The surface this nanobody covered was mostly beta strand, bordered by loops and a short helix, and it mixed hydrophobic and charged side chains. It belonged to an AraC-type arabinose-binding/dimerisation domain-containing protein from Rhizobium. All structures and binding effects described here were computed, not measured.

Target sequence: MFGPMREYLRIPIRVEVVRADEIISASGERWDSVPHWAVECYGHGQMVVAETGVTLFNGSEALRAQPGDFVVRDHKGAFSVYDQTAFDQSFMPAHSAEVYKLHAA

Starting nanobody: DVQLVESGGGLVQPGGSLRLSCAASGFTSSTLYLGWFRQAPGKEREFIGAIDVSSGRAWYAYSEKGRFTISRDNSKNTLYLQMNSLRPEDTAVYYCAALSSRPGTYRLQFYWGQGTLVTVSS

A model of the two together, with the target as the first chain:
Amino acid sequence: MFGPMREYLRIPIRVEVVRADEIISASGERWDSVPHWAVECYGHGQMVVAETGVTLFNGSEALRAQPGDFVVRDHKGAFSVYDQTAFDQSFMPAHSAEVYKLHAA
Amino acid sequence: DVQLVESGGGLVQPGGSLRLSCAASGFTSSTLYLGWFRQAPGKEREFIGAIDVSSGRAWYAYSEKGRFTISRDNSKNTLYLQMNSLRPEDTAVYYCAALSSRPGTYRLQFYWGQGTLVTVSS
Repeated sequence: MFGPMREYLRIPIRVEVVRADEIISASGERWDSVPHWAVECYGHGQMVVAETGVTLFNGSEALRAQPGDFVVRDHKGAFSVYDQTAFDQSFMPAHSAEVYKLHAA
Repeated sequence: DVQLVESGGGLVQPGGSLRLSCAASGFTSSTLYLGWFRQAPGKEREFIGAIDVSSGRAWYAYSEKGRFTISRDNSKNTLYLQMNSLRPEDTAVYYCAALSSRPGTYRLQFYWGQGTLVTVSS
């Protein structure tokens, strides 16, 4: 018999993710395959797309994602970039989070 | 080693035009963009537009659509910002910037000029 444990999980926060490769592949003709915010950034001149990478401009900051990198937009609209390893360590698919819902909390 | 010096700011009436210059030197192969930013009093610095150094193509923030043109004279290492149809809300300090890639980070390194003041007032 185990004593009661006061363990809690933080409520997960959803983010939007797109790979730089998908933005690069979509440029010009397949924009329906990327998130709407990426289309908006591109149309508003806040994103530059080239075969070598994607650059996002924000005030006095600029982020550059290379092929293989992930662009993440959080619930407040802030952007960040992760390589494959950092992404796998930081995020999971949203439907997989249903498996981890607390049943005894 | 990157040096940027803006000039051409001043007082202009609404509806007027002004051309800013940025004398630029010390670029490396890691320099990706040359651009213009501005900062109005009490506001955060705002992106205006930039030129891709490798392709020579320019792009602009949506809010500046159609009024501002960025160009570069490679023979003189000078970046220009042509501003037309100026409005009082365009009053700000205008900055030239160079943006370079850095190993080990996704953030570009910004190199800034000192800024040049543009005042649009009747």

Numbering is sequential along each chain and follows no antibody scheme. Each trial was made on the working design, the best variant up to then, and compared with it.

## Trial 1: position 110

The change was F to L at position 110 in CDR3, where the ring had rested on target S60, E61 and A62. With this change, the binder was predicted to bind worse. Leucine reached only target E61 and A62, and binder Y33 lost its contacts with target T55, suggesting that the broader ring helped seat the nanobody.

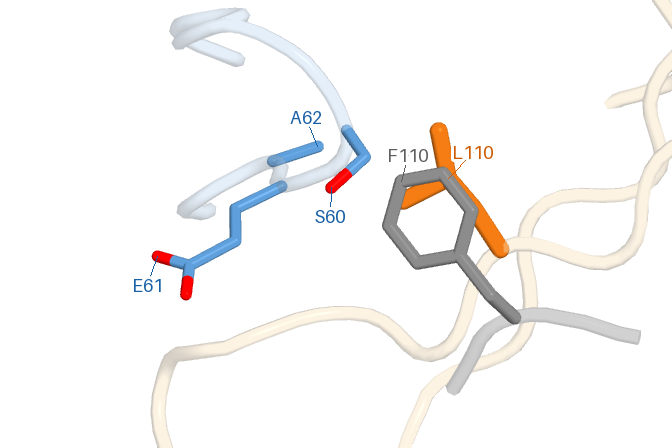
F to L at position 110 beside target S60, E61 and A62, with the old side chain gray, the new one orange and target residues blue. Dashes in these pictures mark polar contacts in a single prediction; the text goes by what most predictions agree on, which may be fewer bonds.

## Trial 2: positions 32, 106 and 108

This trial combined L to P at position 32 in CDR1 with Y to P at position 106 and L to F at position 108 in CDR3. Binder L32 had touched target R64, while binder Y106 and L108 had made backbone hydrogen bonds to target R64 and A62, respectively. On this prediction, the changes weakened binding. The complex could not be modelled reliably. Proline lacks an amide hydrogen and may have disturbed backbone pairing, but no change was isolated.

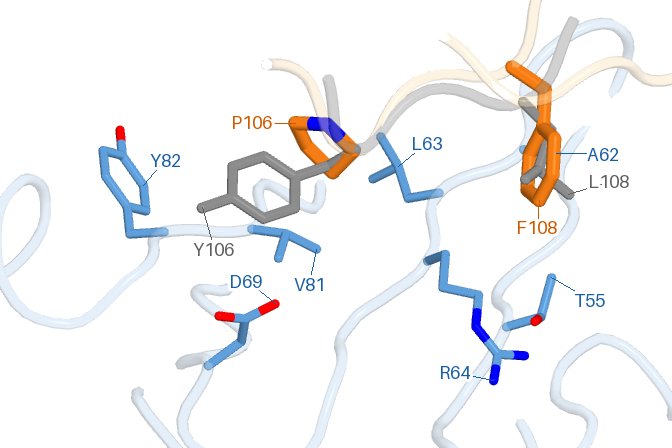
Y to P at position 106 and L to F at position 108, near target A62, R64 and V81.

## Trial 3: position 33

Y to K at position 33 replaced a CDR1 tyrosine that hydrogen-bonded to target T55 and R64 and lay against T55 and F57. The computed verdict was a greatly impaired binder. No dependable binding geometry emerged. Lysine probably fitted poorly because it removed a ring and put positive charge near target R64.

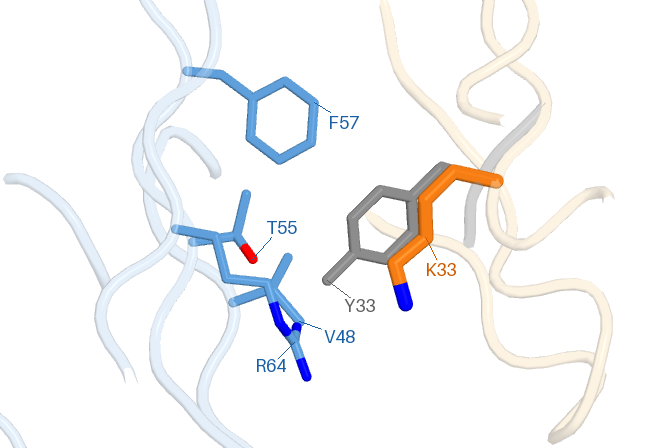
Y to K at position 33, overlaid on the earlier design's pose, with target T55, F57 and R64.

## Trial 4: position 106

Y to H at position 106 altered a residue that paired with the backbone of target R64, touched V81 and hydrogen-bonded to the D83 backbone. With histidine there, the binder was expected to bind better, and this became the working design. Histidine kept the pairing and the target V81 contact, traded the D83 bond for another to the R64 backbone, and touched Y82. Its smaller ring may have placed a polar group more favorably.

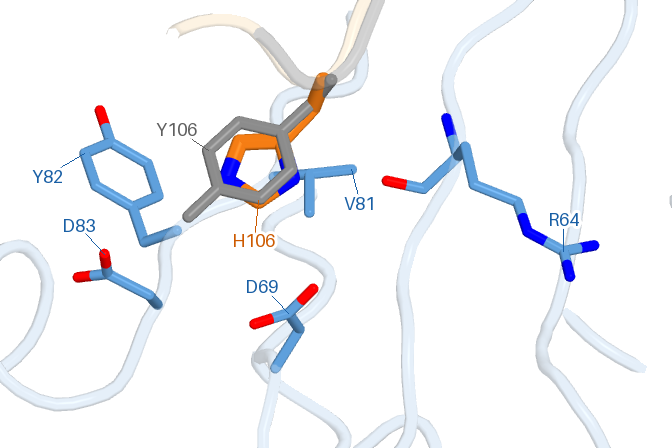
Y to H at position 106, with target R64, V81, Y82 and D83.

## Trial 5: positions 33, 106 and 110

The changes were Y to H at position 33, H to Y at position 106 and F to R at position 110. The old residues had met the target around T55, R64 and S60, respectively. On this prediction, the combination made binding far weaker. The nanobody could not be placed with confidence, so contacts could not show which change was responsible.

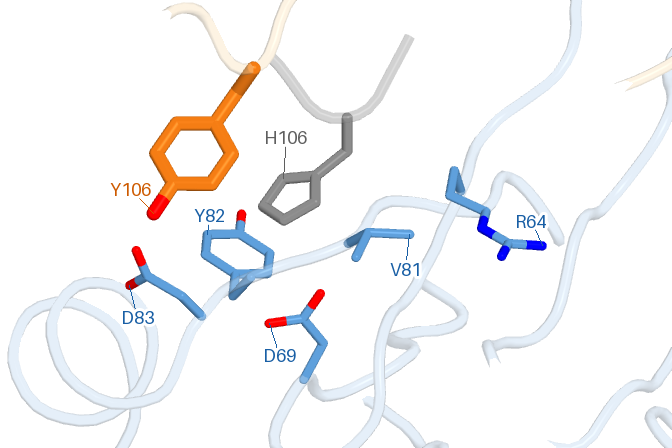
H to Y at position 106, overlaid on the earlier design's pose, with target R64, V81 and D83.

## Trial 6: position 99

L to F at position 99 enlarged a CDR3 side chain that leaned on target F57. The predicted verdict was an impaired binder. The new ring still met target F57, but binder F47 no longer did, perhaps because the added bulk crowded their shared site.

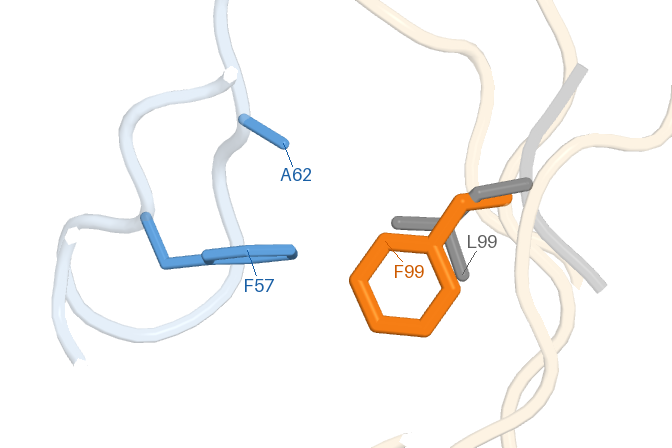
L to F at position 99, with target F57 and A62.

## Trial 7: position 33

Y to F at position 33 removed the hydroxyl from the tyrosine bonded to target T55 and R64. With this change, the binder was predicted to bind about equally well, and tyrosine stayed. Phenylalanine only rested against target T55, so the lost hydrogen bonds apparently offered little net benefit.

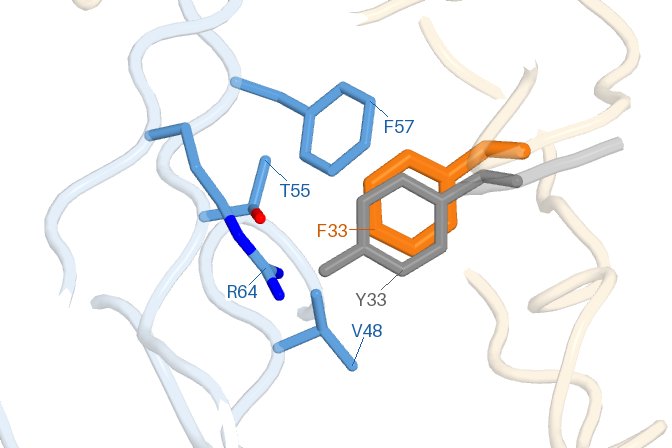
Y to F at position 33, with target T55, F57 and R64.

## Trial 8: position 57

R to T at position 57 of the binder replaced a CDR2 arginine with no lasting target contact. On this prediction, binding was essentially no different, and arginine stayed. Threonine made no stable contact either, which likely explained the tolerance.

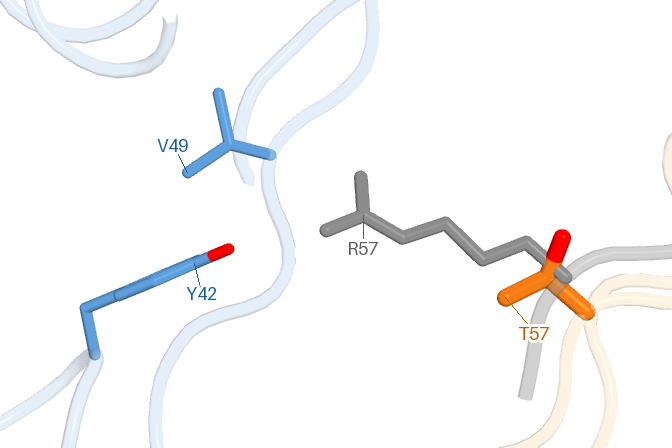
R to T at binder position 57, with target Y42 and V49.

## Trial 9: positions 33, 99 and 105

This trial joined Y to H at position 33, L to I at position 99 and T to S at position 105. The tyrosine had engaged target T55, F57 and R64, the leucine target F57, and the CDR3 threonine nothing consistently. The computed verdict was an improved binder, and all three changes entered the working design.

Histidine hydrogen-bonded to target T55 and nestled against it and V48, isoleucine stayed on target F57, and serine made no steady contact. In the framework, binder F37, R45 and F47 gained contacts with target F57, S60 and G45, respectively. The nanobody may have settled closer, though no single change could be credited.

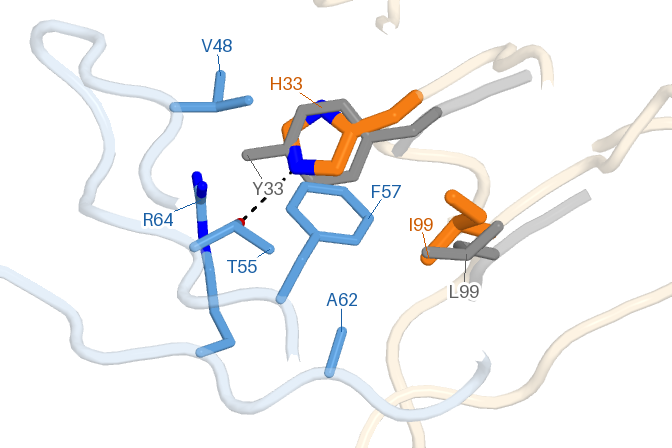
Y to H at position 33 and L to I at position 99, with target V48, T55 and F57.

## Trial 10: position 108

L to I at position 108 reshaped a residue that paired with the backbone of target A62 and lay against A62 and R64. With isoleucine there, the binder was expected to bind far worse. No reliable arrangement of the complex was found. Isoleucine branches closer to the backbone, which may have spoiled a snug fit.

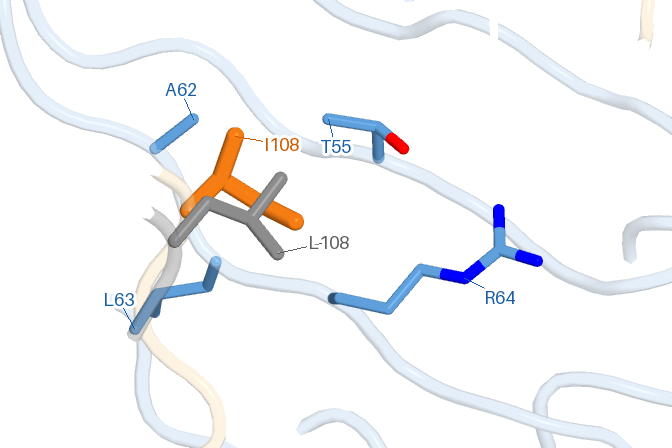
L to I at position 108, with target A62, L63 and R64.

## Trial 11: position 110

F to S at position 110 removed a ring that by then covered target F57 as well as S60, E61 and A62. On this prediction, binding became weaker. Serine only grazed target S60. Binder L108 gained target L63, but binder R45, W59 and Y62 lost target S60, Y42 and G43, respectively. Serine was probably too small to cover the patch.

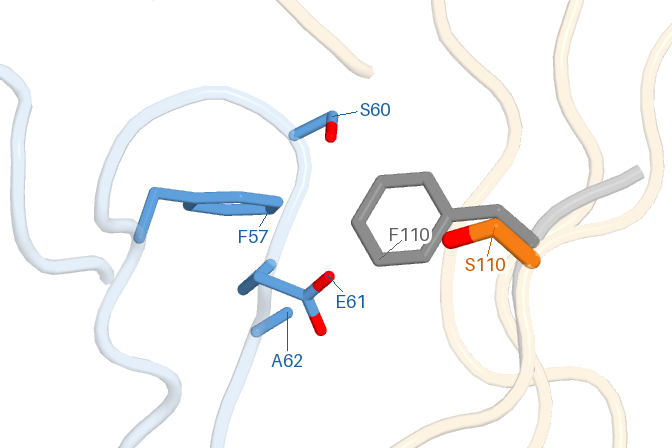
F to S at position 110, with target F57, S60, E61 and A62.

## Trial 12: position 110

F to R at position 110 put a charge in place of the same ring over target F57 and S60 to A62. The predicted verdict was a severely impaired binder. Arginine touched target S60 and hydrogen-bonded to its backbone, but lost the ring's other partners and formed no salt bridge with target E61. The new bond apparently could not repay the lost packing and the cost of partly burying a charge.

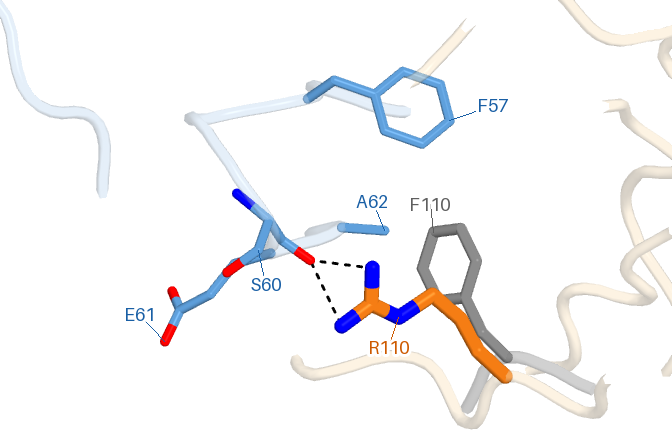
F to R at position 110, with target F57, S60, E61 and A62.

## Trial 13: position 106

H to D at position 106 replaced the histidine that bonded to the backbone of target R64 and touched V81. With aspartate there, the binder was predicted to bind far worse. The backbone pairing and target V81 contact survived, but the additional bond to R64 vanished. A likely reason was that charged aspartate, unlike histidine, cannot donate a side-chain hydrogen bond, and nearby target D69 and D83 may also have repelled it.

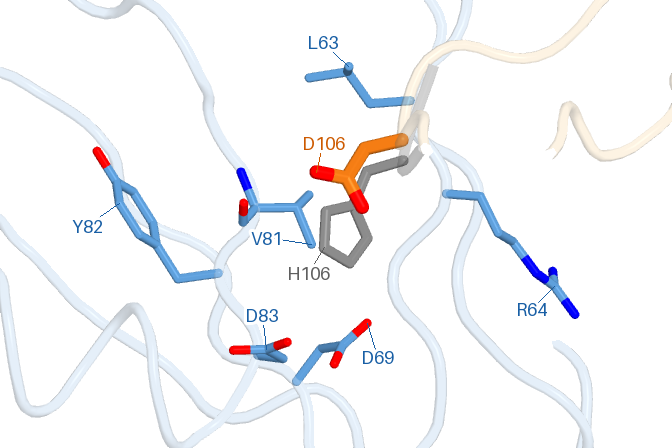
H to D at position 106, with target R64, D69, V81 and D83.

## Trial 14: position 110

F to M at position 110 exchanged the ring on target F57 and S60 to A62 for a flexible hydrophobic chain. On this prediction, the change made binding weaker. Methionine merely brushed target S60, E61 and A62. As with leucine, hydrophobic character alone seemed a poor substitute for a flat ring.

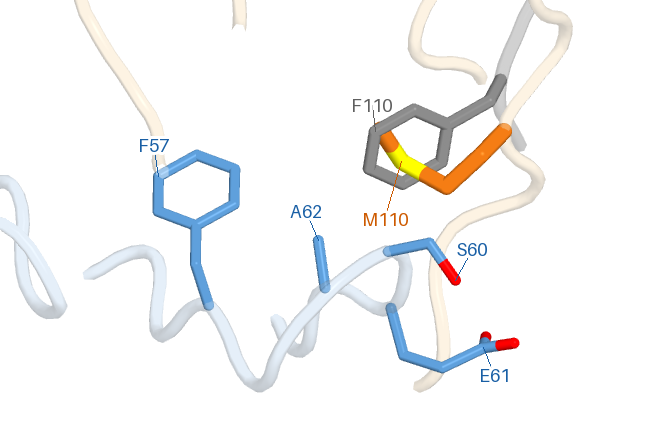
F to M at position 110, with target F57, S60, E61 and A62.

## Trial 15: position 108

L to F at position 108, this time alone, enlarged the side chain lying against target A62 and R64. The computed verdict was a greatly impaired binder. Its placement on the target was uncertain, but together with the isoleucine result, this suggested a site that favored leucine's particular shape.

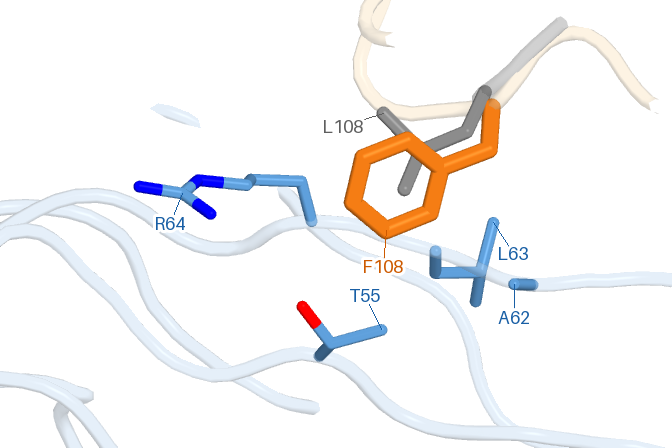
L to F at position 108, with target A62, L63 and R64.

## Trial 16: position 59

W to K at position 59 replaced a CDR2 tryptophan resting on target Y42, V48 and V49. With lysine there, the binder was expected to bind better, and the change was kept. Lysine hydrogen-bonded to the backbone of target Y42 and ran along Y42, G45 and V48. Binder H33 gained target F57 and binder D52 gained target V48, while binder F47 and Y62 lost target G45 and G43. The slender chain probably preserved packing while bringing its amine to the backbone of the short helix.

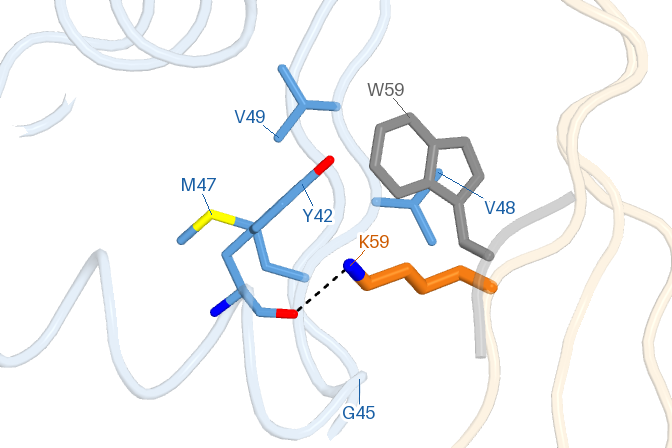
W to K at position 59, with target Y42, G45, V48 and V49.

## The resulting design

The best design was that of trial 16, predicted to bind far better than the start. It carried Y to H at positions 33 and 106, W to K at position 59, L to I at position 99 and T to S at position 105.

Final sequence: DVQLVESGGGLVQPGGSLRLSCAASGFTSSTLHLGWFRQAPGKEREFIGAIDVSSGRAKYAYSEKGRFTISRDNSKNTLYLQMNSLRPEDTAVYYCAAISSRPGSHRLQFYWGQGTLVTVSS

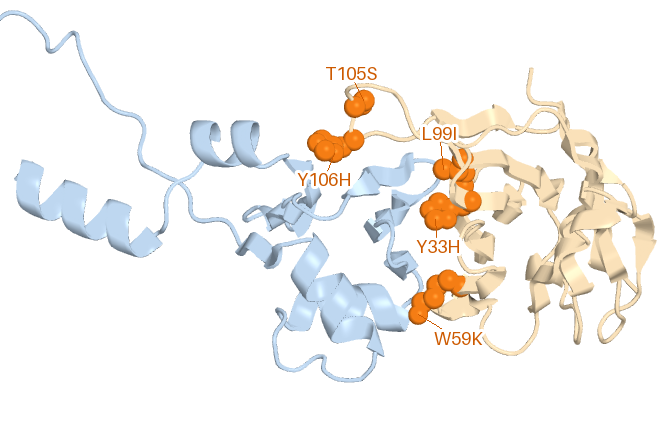
The whole final complex, with the target pale blue, the binder pale orange and side chains that differ from the start as orange spheres.

The predictions favored a CDR3 whose backbone paired with the target strand at A62 and R64. They preferred a hydrogen-bonding histidine at binder position 106, leucine at 108 and a flat phenylalanine ring at 110. Binder R107 formed a salt bridge with target E61 and binder Y62 paired with the backbone of target H44, though neither was varied.

Elsewhere on the binder, they favored lysine at 59, an uncharged ring at 33 and an aliphatic side chain at 99, which joined framework F37 and F47 around target F57. The changes to avoid, on these predictions, were lysine at binder position 33, phenylalanine at 99, aspartate at 106, isoleucine or phenylalanine at 108, and loss of the ring at 110, above all to arginine.